Editing a minibinder against a MarR family regulator from Sinobaca

The binder covered a largely polar surface of its target, a DNA-binding MarR family transcriptional regulator from Sinobaca. This surface took in one face of the N-terminal helix, the following loop, the start of the next helix and part of a later one.

Target sequence: MEEHGKVFSEMMESYRKIHHSLLQLFPFPDISLTKRQQVMLLYILKQENVTMTGLAEYCDISRSAVSQTIAKLEQLSIIKRVINKENRREVHIEFGTKGLEMKDQFIQMEQNLIEQYLIKIDIKDLKVVQEVMRSFEEVISGECDKPLQESEERNSK

Starting binder, 80 residues: MTDQERHRALIRALQRTIDGALAELRRQGASKENVNIAGFFLDLQSDRLDNSLDDTDDVDGAAAGMEQAAEEIVRTYGVR

Backbone model:
């Protein structure tokens, strides 16, 4: 009956302890970023062709909100906007000077995490954890993808 | 005060509020499971308030909102 609740509580305790330990072992860069900014930068790091629409969908926020956050990151020299004039008037997001430094630091931290700590865990066990996390994500995301009926008017976006 | 200094100050305030709420739950004798779950939800609320700063730039409002959320969590998971 309550076994799922106990397991969930223990998972949350472990997550908090791991997160705390990682912050102590691998300090973040000296720039303080909001959580939204952190999420966007991680997306930009992992994707080859980043657009404003892609960011809005990934972050589940309006295009206006994306534009505001991007402007703040641009002011910090973390990103820059690049226009491809040859094919389409499409704006791409690339790392700026400070952003490239932060990207390099993140890659080094990730590499150190893998080489020093994750290698000690059997890859088969890591794959089981990955599968469980995907299952949990699928269950939760299914509820979030359901249509909304808060307004009887048509809202096109 | 720069945007960076304001953000650092807010992050410290949010964490202090979280730590205080969890300490109060422990003082009341709340179960370890309830303290862990309360911490998870407080972290989620802290992240939501931090995310909103790009839209509002209202540090005082975010800190006040976190204090209110912390009071509700203590009421919800506390021992009577």
């Amino acid at each position: 009956m309550e076994e799922h609740g106990k397991v969930f509580s223990e998972m949350m305790e472990s997550y908090r302890k791991i997160h705390h330990s990682l912050l102590q072992l691998f300090p973040f860069p000296d720039i303080s970023l909001t959580k939204r900014q952190q999420v966007m930068l991680l997306y930009i790091l992992k994707q080859e062709n980043v657009t404003m629409t892609g960011l809005a969908e990934y972050c589940d926020i309006s295009r206006s909100a994306v534009s505001q956050t991007i402007a703040k990151l641009e002011q910090l020299s973390i990103i820059k906007r690049v226009i491809n004039k040859e094919n389409r008037r499409e704006v791409h997001i690339e790392f700026g000077t400070k952003g490239l430094e932060m990207k390099d630091q993140f890659i080094q931290m990730e590499q150190n995490l893998i080489e020093q700590y994750l290698i000690k865990i059997d890859i088969k066990d890591l794959k089981v954890v990955q599968e469980v996390m995907r299952s949990f994500e699928e269950v939760i995301s299914g509820e979030c993808d359901k249509p909304l009926q808060e307004s009887e008017e048509r809202n096109s976006k | 005060m720069t945007d960076q200094e304001r953000h650092r100050a807010l992050i410290r305030a949010l964490q202090r509020t979280i730590d205080g709420a969890l300490a109060e739950l422990r003082r009341q004798g709340a179960s370890k499971e309830n303290v862990n779950i309360a911490g998870f939800f407080l972290d989620l609320q802290s992240d939501r308030l931090d995310n909103s700063l790009d839209d509002t730039d209202d540090v005082d409002g975010a800190a006040a909102g976190m204090e209110q959320a912390a009071e509700e969590i203590v009421r919800t998971y506390g021992v009577r």

The binder's first helix lay against the target loop around Ser32, while its second ran from target Ser9 and Arg16 to Arg36 and Lys72. All structures and binding outcomes here are computational predictions, and none came from an assay. Each design was built on and compared with the best so far, called the reference.

The first edit was Q45E, at a glutamine in the binder's second helix with no steady target contact. Predicted affinity increased, and this design became the reference. Glu45 made no steady contact either. Binder Arg8 newly rested against target Asp30, but the contacts gave no clear explanation for the gain.

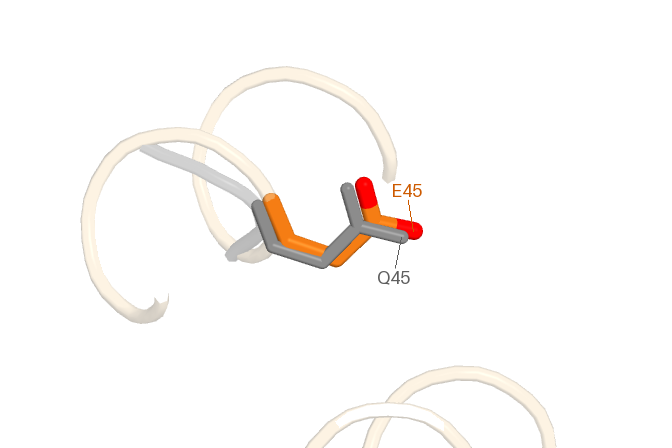
Q45E, with no target residue close enough to draw; close-ups show the old side chain in gray, the new in orange and target residues in blue. These views use one predicted model apiece and draw its polar contacts as dashes; the discussion ignores those that don't recur across predictions.

Q4H replaced a first-helix glutamine that lay against target Ser32 and hydrogen-bonded to its backbone. The modelled interface deteriorated sharply. The binder could not be placed with confidence, so the cause remained unclear.

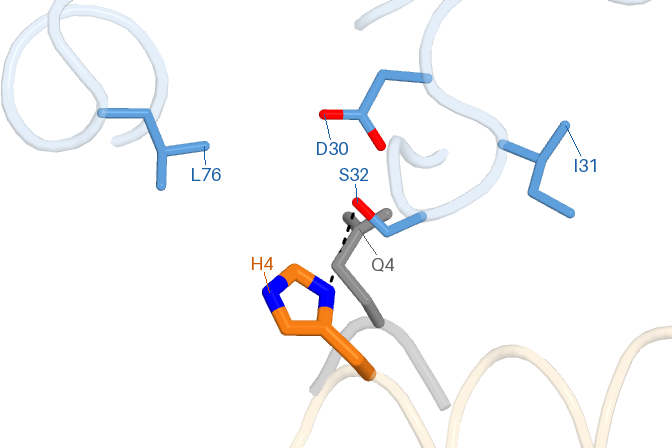
Q4H with target Asp30, Ile31, Ser32 and Leu76.

D54N removed the charge from a second-helix aspartate that hydrogen-bonded to target Thr34, Gln37 and Thr69 and held Lys72 through a salt bridge and a backbone hydrogen bond. Predicted affinity decreased. Asn54 kept the bond to Thr34 and touched target Arg36 but lost the other partners. A carboxylate probably suited this cluster of hydrogen-bond donors better than a neutral amide.

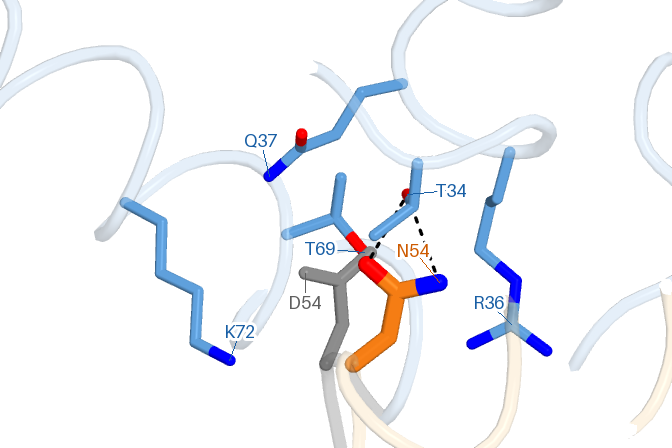
D54N with target Thr34, Arg36, Gln37, Thr69 and Lys72.

Next door, D55Y replaced the binder aspartate that formed a salt bridge with target Arg36. The modelled interaction got much weaker. Tyr55 hydrogen-bonded to Arg36 and reached target Gln68, while binder Leu53 lost its backbone bond to target Lys72. The ring apparently could not make up for the charge pair and may have displaced its neighbours.

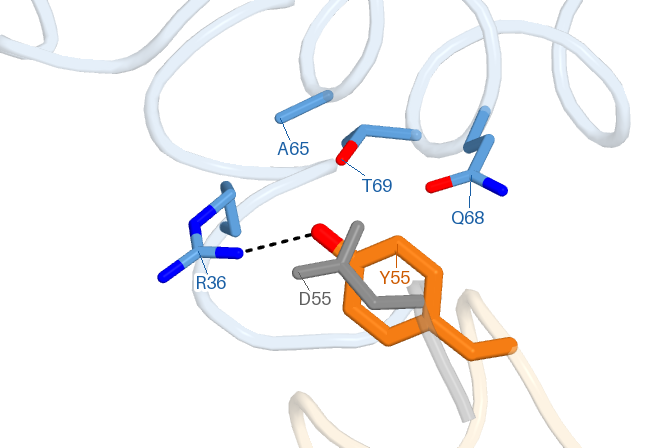
D55Y with target Arg36, Ala65, Gln68 and Thr69.

D54Q put a longer, neutral side chain in place of the aspartate linking target Thr34, Gln37, Thr69 and Lys72. This was predicted to destabilize the complex severely, and no reliable arrangement emerged. Both amides had now fared worse than aspartate, suggesting that charge mattered and that extra length compounded its loss.

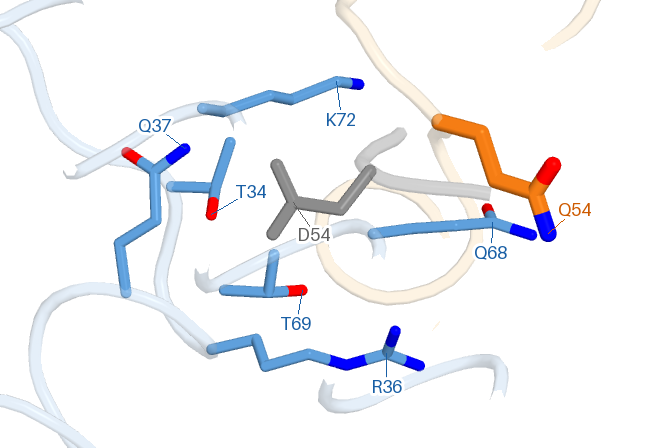
D54Q, laid onto the earlier design's pose, with target Thr34, Arg36, Gln37, Gln68, Thr69 and Lys72.

G20A added a methyl group to a first-helix glycine that had no steady contact with the target. Predicted affinity was essentially unchanged, and the reference stayed. Ala20 also remained out of contact, and alanine's usual advantage in helices brought no evident benefit.

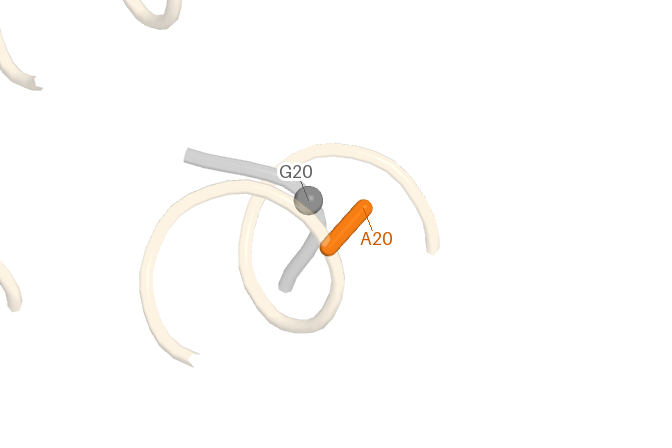
G20A, with no target residue close enough to draw.

In a binder loop, D57G removed a side chain that formed a salt bridge with target Lys72. The modelled interaction stayed about as strong, and the edit was not kept. Gly57 made no steady contact and binder Leu53 lost its bond to Lys72, but binder Asp47 gained a salt bridge with target Lys35. That may have compensated, as may the presence of binder Asp54 near Lys72.

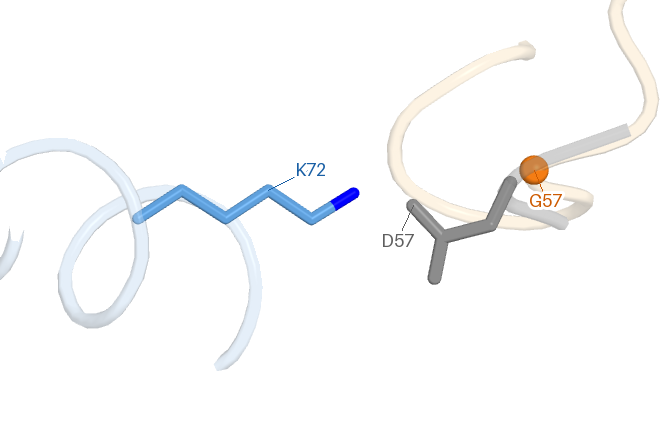
D57G with target Lys72.

N51T changed a second-helix asparagine that rested on target Lys35 and Arg36 and hydrogen-bonded to the Arg36 backbone. It was predicted to diminish binding greatly. The binder's placement became uncertain, possibly because a branched threonine fitted poorly in a helix so close to the target's backbone.

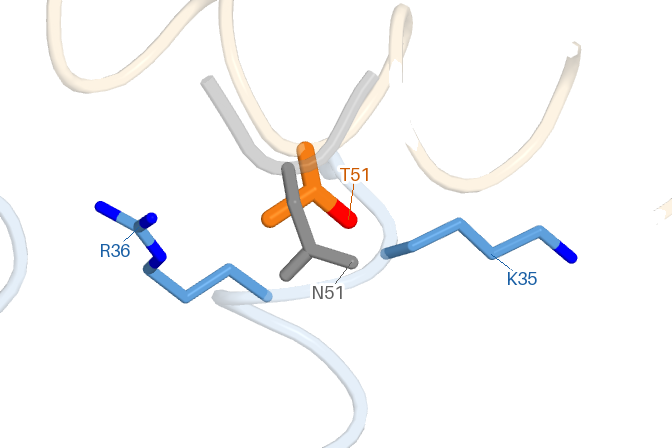
N51T with target Lys35 and Arg36.

L10R put a charge in the binder's first helix, at a leucine without steady target contact. Predicted affinity decreased steeply, and no trustworthy binding geometry was found. Lost contacts could not explain this, though the leucine may have supported the binder's own fold.

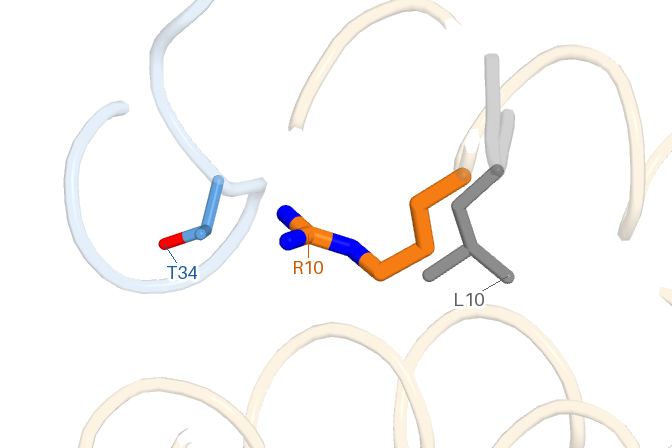
L10R with target Thr34.

N36M exchanged a second-helix asparagine that hydrogen-bonded to the side chain and backbone of target Ser9 and lay against Glu13. The modelled interface deteriorated. Met36 kept only the contact with Glu13, probably because it lacked the amide that had engaged the serine.

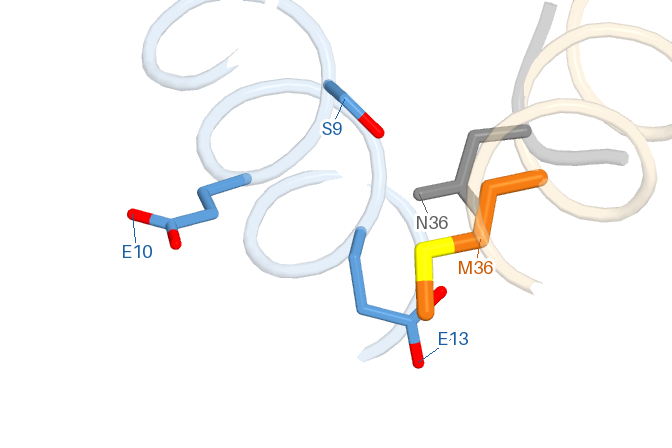
N36M with target Ser9, Glu10 and Glu13.

D47E lengthened a second-helix aspartate that rested against target Lys35. The modelled interaction got weaker. Glu47 had the same charge and made the same contact, so the contacts left the loss unexplained.

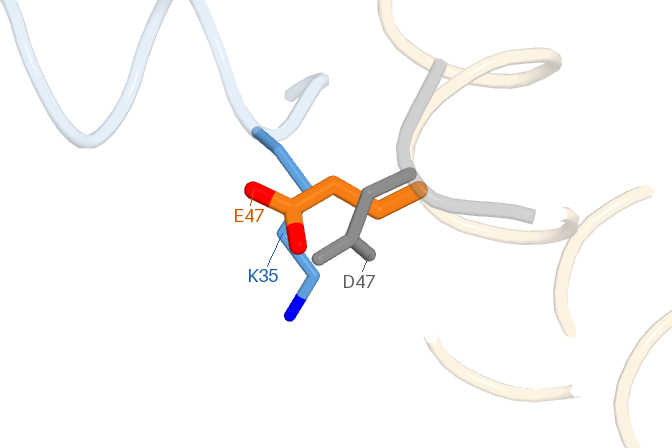
D47E with target Lys35.

I11L swapped a first-helix isoleucine that only grazed target Ser32. This was predicted to boost binding, and the design became the reference, carrying Q45E with it. Leu11 remained at the margin, while binder Asp54 gained contact with target Arg36 and binder Arg8 left target Asp30. Leucine's greater preference for helices may have helped indirectly.

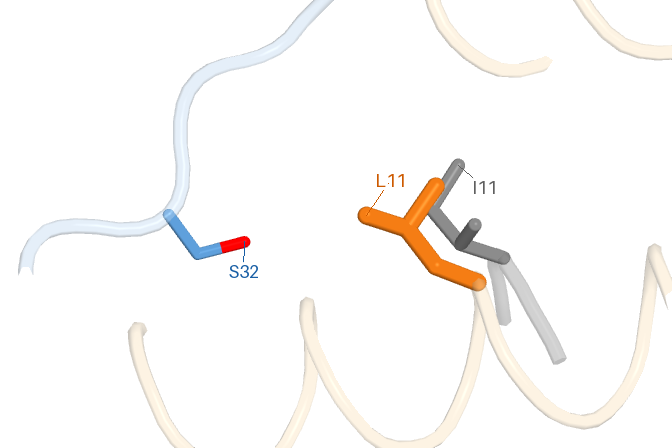
I11L with target Ser32.

The next design combined H7Y, E33D and F40Y. Binder His7 had hydrogen-bonded to target Ser32 and lain along Leu33 and Thr34, while binder Glu33 and Phe40 had touched target Ser9 and Met12, respectively. The modelled interface deteriorated badly, leaving no dependable pose. A larger ring against the loop or a hydroxyl beside the methionine could have been responsible, but no edit was isolated.

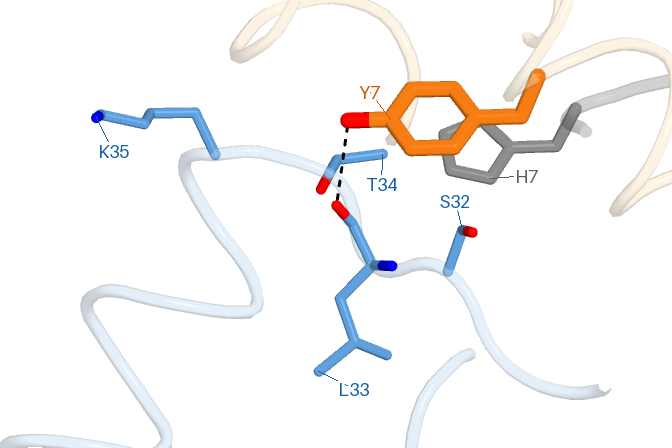
H7Y with target Ser32, Leu33, Thr34 and Lys35.

N36L, I37M and D50S came together in the binder's second helix. Asn36 had hydrogen-bonded to target Ser9 and Glu13, Ile37 had no steady partner, and Asp50 had touched target Thr34 and bonded to the Lys35 backbone. Predicted affinity decreased greatly, and the binder was not reliably positioned. Leucine, like methionine, could not supply the amide's hydrogen bonds, although the blame could not be assigned to one edit.

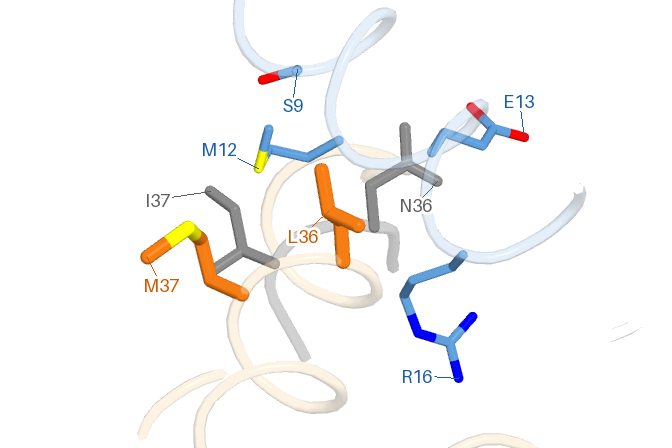
N36L and I37M with target Ser9, Met12, Glu13 and Arg16.

Q4H was then made on the reference containing Leu11, where binder Gln4 touched target Ile31 and Ser32 and bonded to the Ser32 backbone. The modelled interaction again got far weaker. As before, there was no credible pose from which to read a cause.

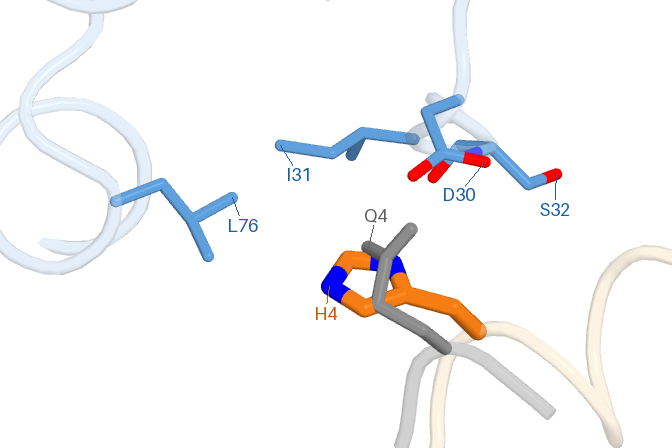
Q4H with target Asp30, Ile31, Ser32 and Leu76.

N51S shortened the binder asparagine that lay against target Arg36 and hydrogen-bonded to it. The edit was predicted to destabilize the complex markedly. Ser51 touched target Lys35 and bonded to Arg36 through its own backbone, while binder Asp54 lost its packing against target Thr69 and its salt bridge with Lys72. In this setting, the smaller residue seemed to shift how the helix sat.

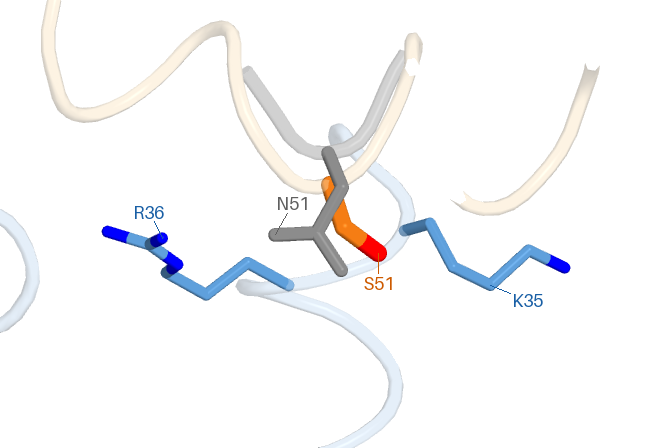
N51S with target Lys35 and Arg36.

D50H put an imidazole where binder Asp50 had touched target Thr34 and hydrogen-bonded to the Lys35 backbone. Predicted affinity decreased drastically, with no well-defined complex. A short carboxylate can accept a hydrogen bond from an exposed backbone NH at the start of a helix, a role that the bulkier histidine probably filled poorly.

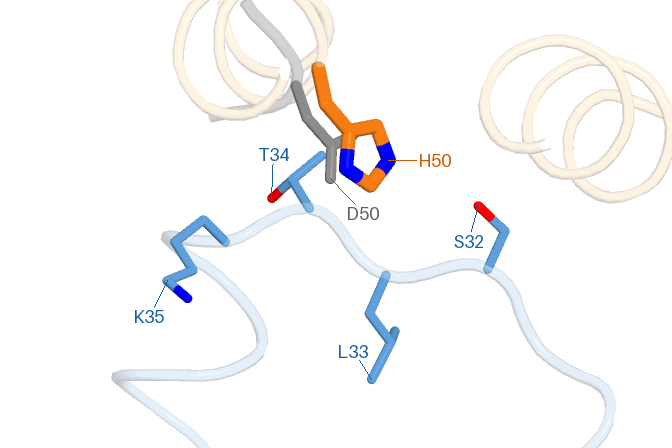
D50H with target Ser32, Leu33, Thr34 and Lys35.

Another design joined Q4H, G20A and N51S. Binder Gln4 had contacted target Ile31 and Ser32, binder Gly20 had no steady partner, and binder Asn51 had bonded to target Arg36. The modelled interface improved, and all three edits entered the reference. His4 kept the bond to the Ser32 backbone and lay against target Asp30, Ile31 and Leu76. Ser51 bonded to the Arg36 backbone, and Ala20 stayed out of contact. Binder Arg8 gained hydrogen bonds to the backbone of target Phe28 and Pro29, although binder Asp54 lost its Arg36 contact and Lys72 salt bridge. A broader hold on the loop may explain the gain. None of these edits had helped alone, so the benefit appeared to depend on their combination.

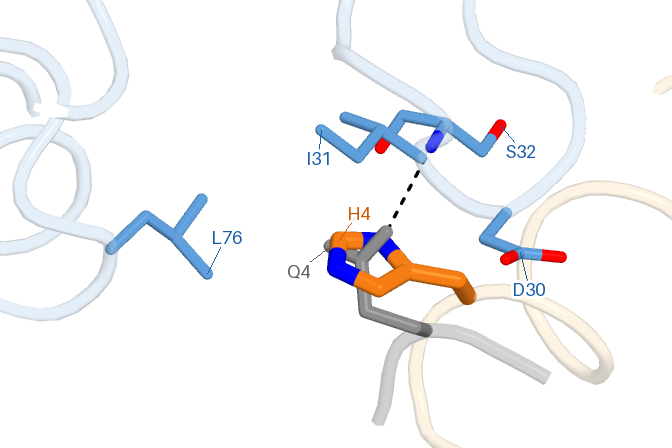
Q4H with target Asp30, Ile31, Ser32 and Leu76.

I18A, K32R and E33K followed together. Binder Ile18 had brushed target Arg16, binder Lys32 had formed a salt bridge with target Glu13, and binder Glu33 had rested on target Ser9. The set was predicted to diminish binding substantially. Arg32 kept the bridge but sat near the like charge of target Lys17, Lys33 still touched Ser9, and Ala18 made no steady contact. Binder His4 and Arg8 also lost part of their hold on the target loop. Added positive charge or lost packing within the binder may have contributed, but these were not separated.

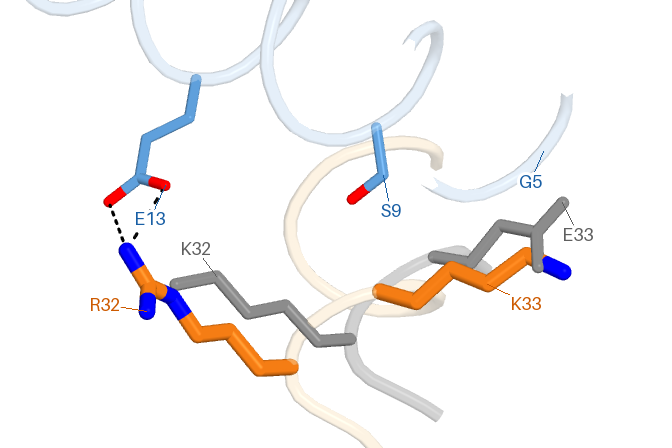
K32R and E33K with target Gly5, Ser9 and Glu13.

The best design overall carried Q4H, I11L, G20A, Q45E and N51S. Its interface was confidently modelled, and its predicted affinity was far higher than that of the starting binder.

Final sequence: MTDHERHRALLRALQRTIDAALAELRRQGASKENVNIAGFFLDLESDRLDSSLDDTDDVDGAAAGMEQAAEEIVRTYGVR

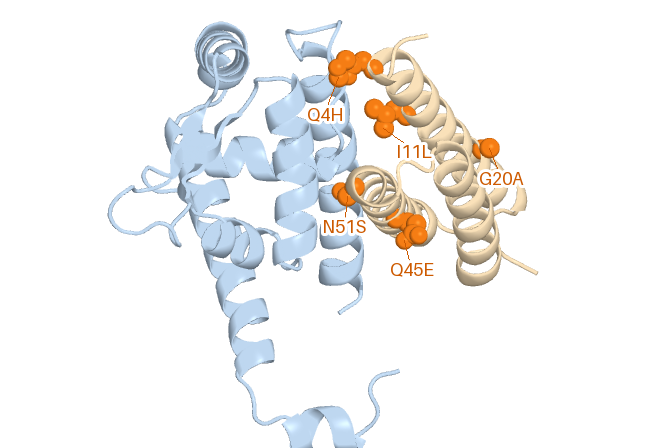
The final complex, with the target in pale blue, the binder in pale orange and side chains that differ from the start as orange spheres.

The predictions favored a binder with short acidic side chains along its second helix: Asp50 at the backbone of target Lys35, Asp54 among target Thr34, Gln37, Thr69 and Lys72, and Asp55 opposite target Arg36. Aspartate was also preferred to glutamate at binder position 47, whereas Asp57 appeared dispensable. Against the target's N-terminal helix, they favored the amide of binder Asn36 at Ser9. Binder Lys32, Phe40 and Asp43 met target Glu13, Met12 and Arg16 with matching charge or hydrophobicity, though none was tested alone.

The target loop was best served by hydrogen-bonding side chains at binder positions 4, 7 and 8, with His4 and Ser51 favored only when introduced together alongside Ala20. Leu11 and Glu45 helped without a clear direct role. The predictions argued against neutralizing or enlarging the aspartates at binder positions 50, 54 and 55, and against a hydrophobic residue at 36, threonine at 51 or arginine in place of Leu10.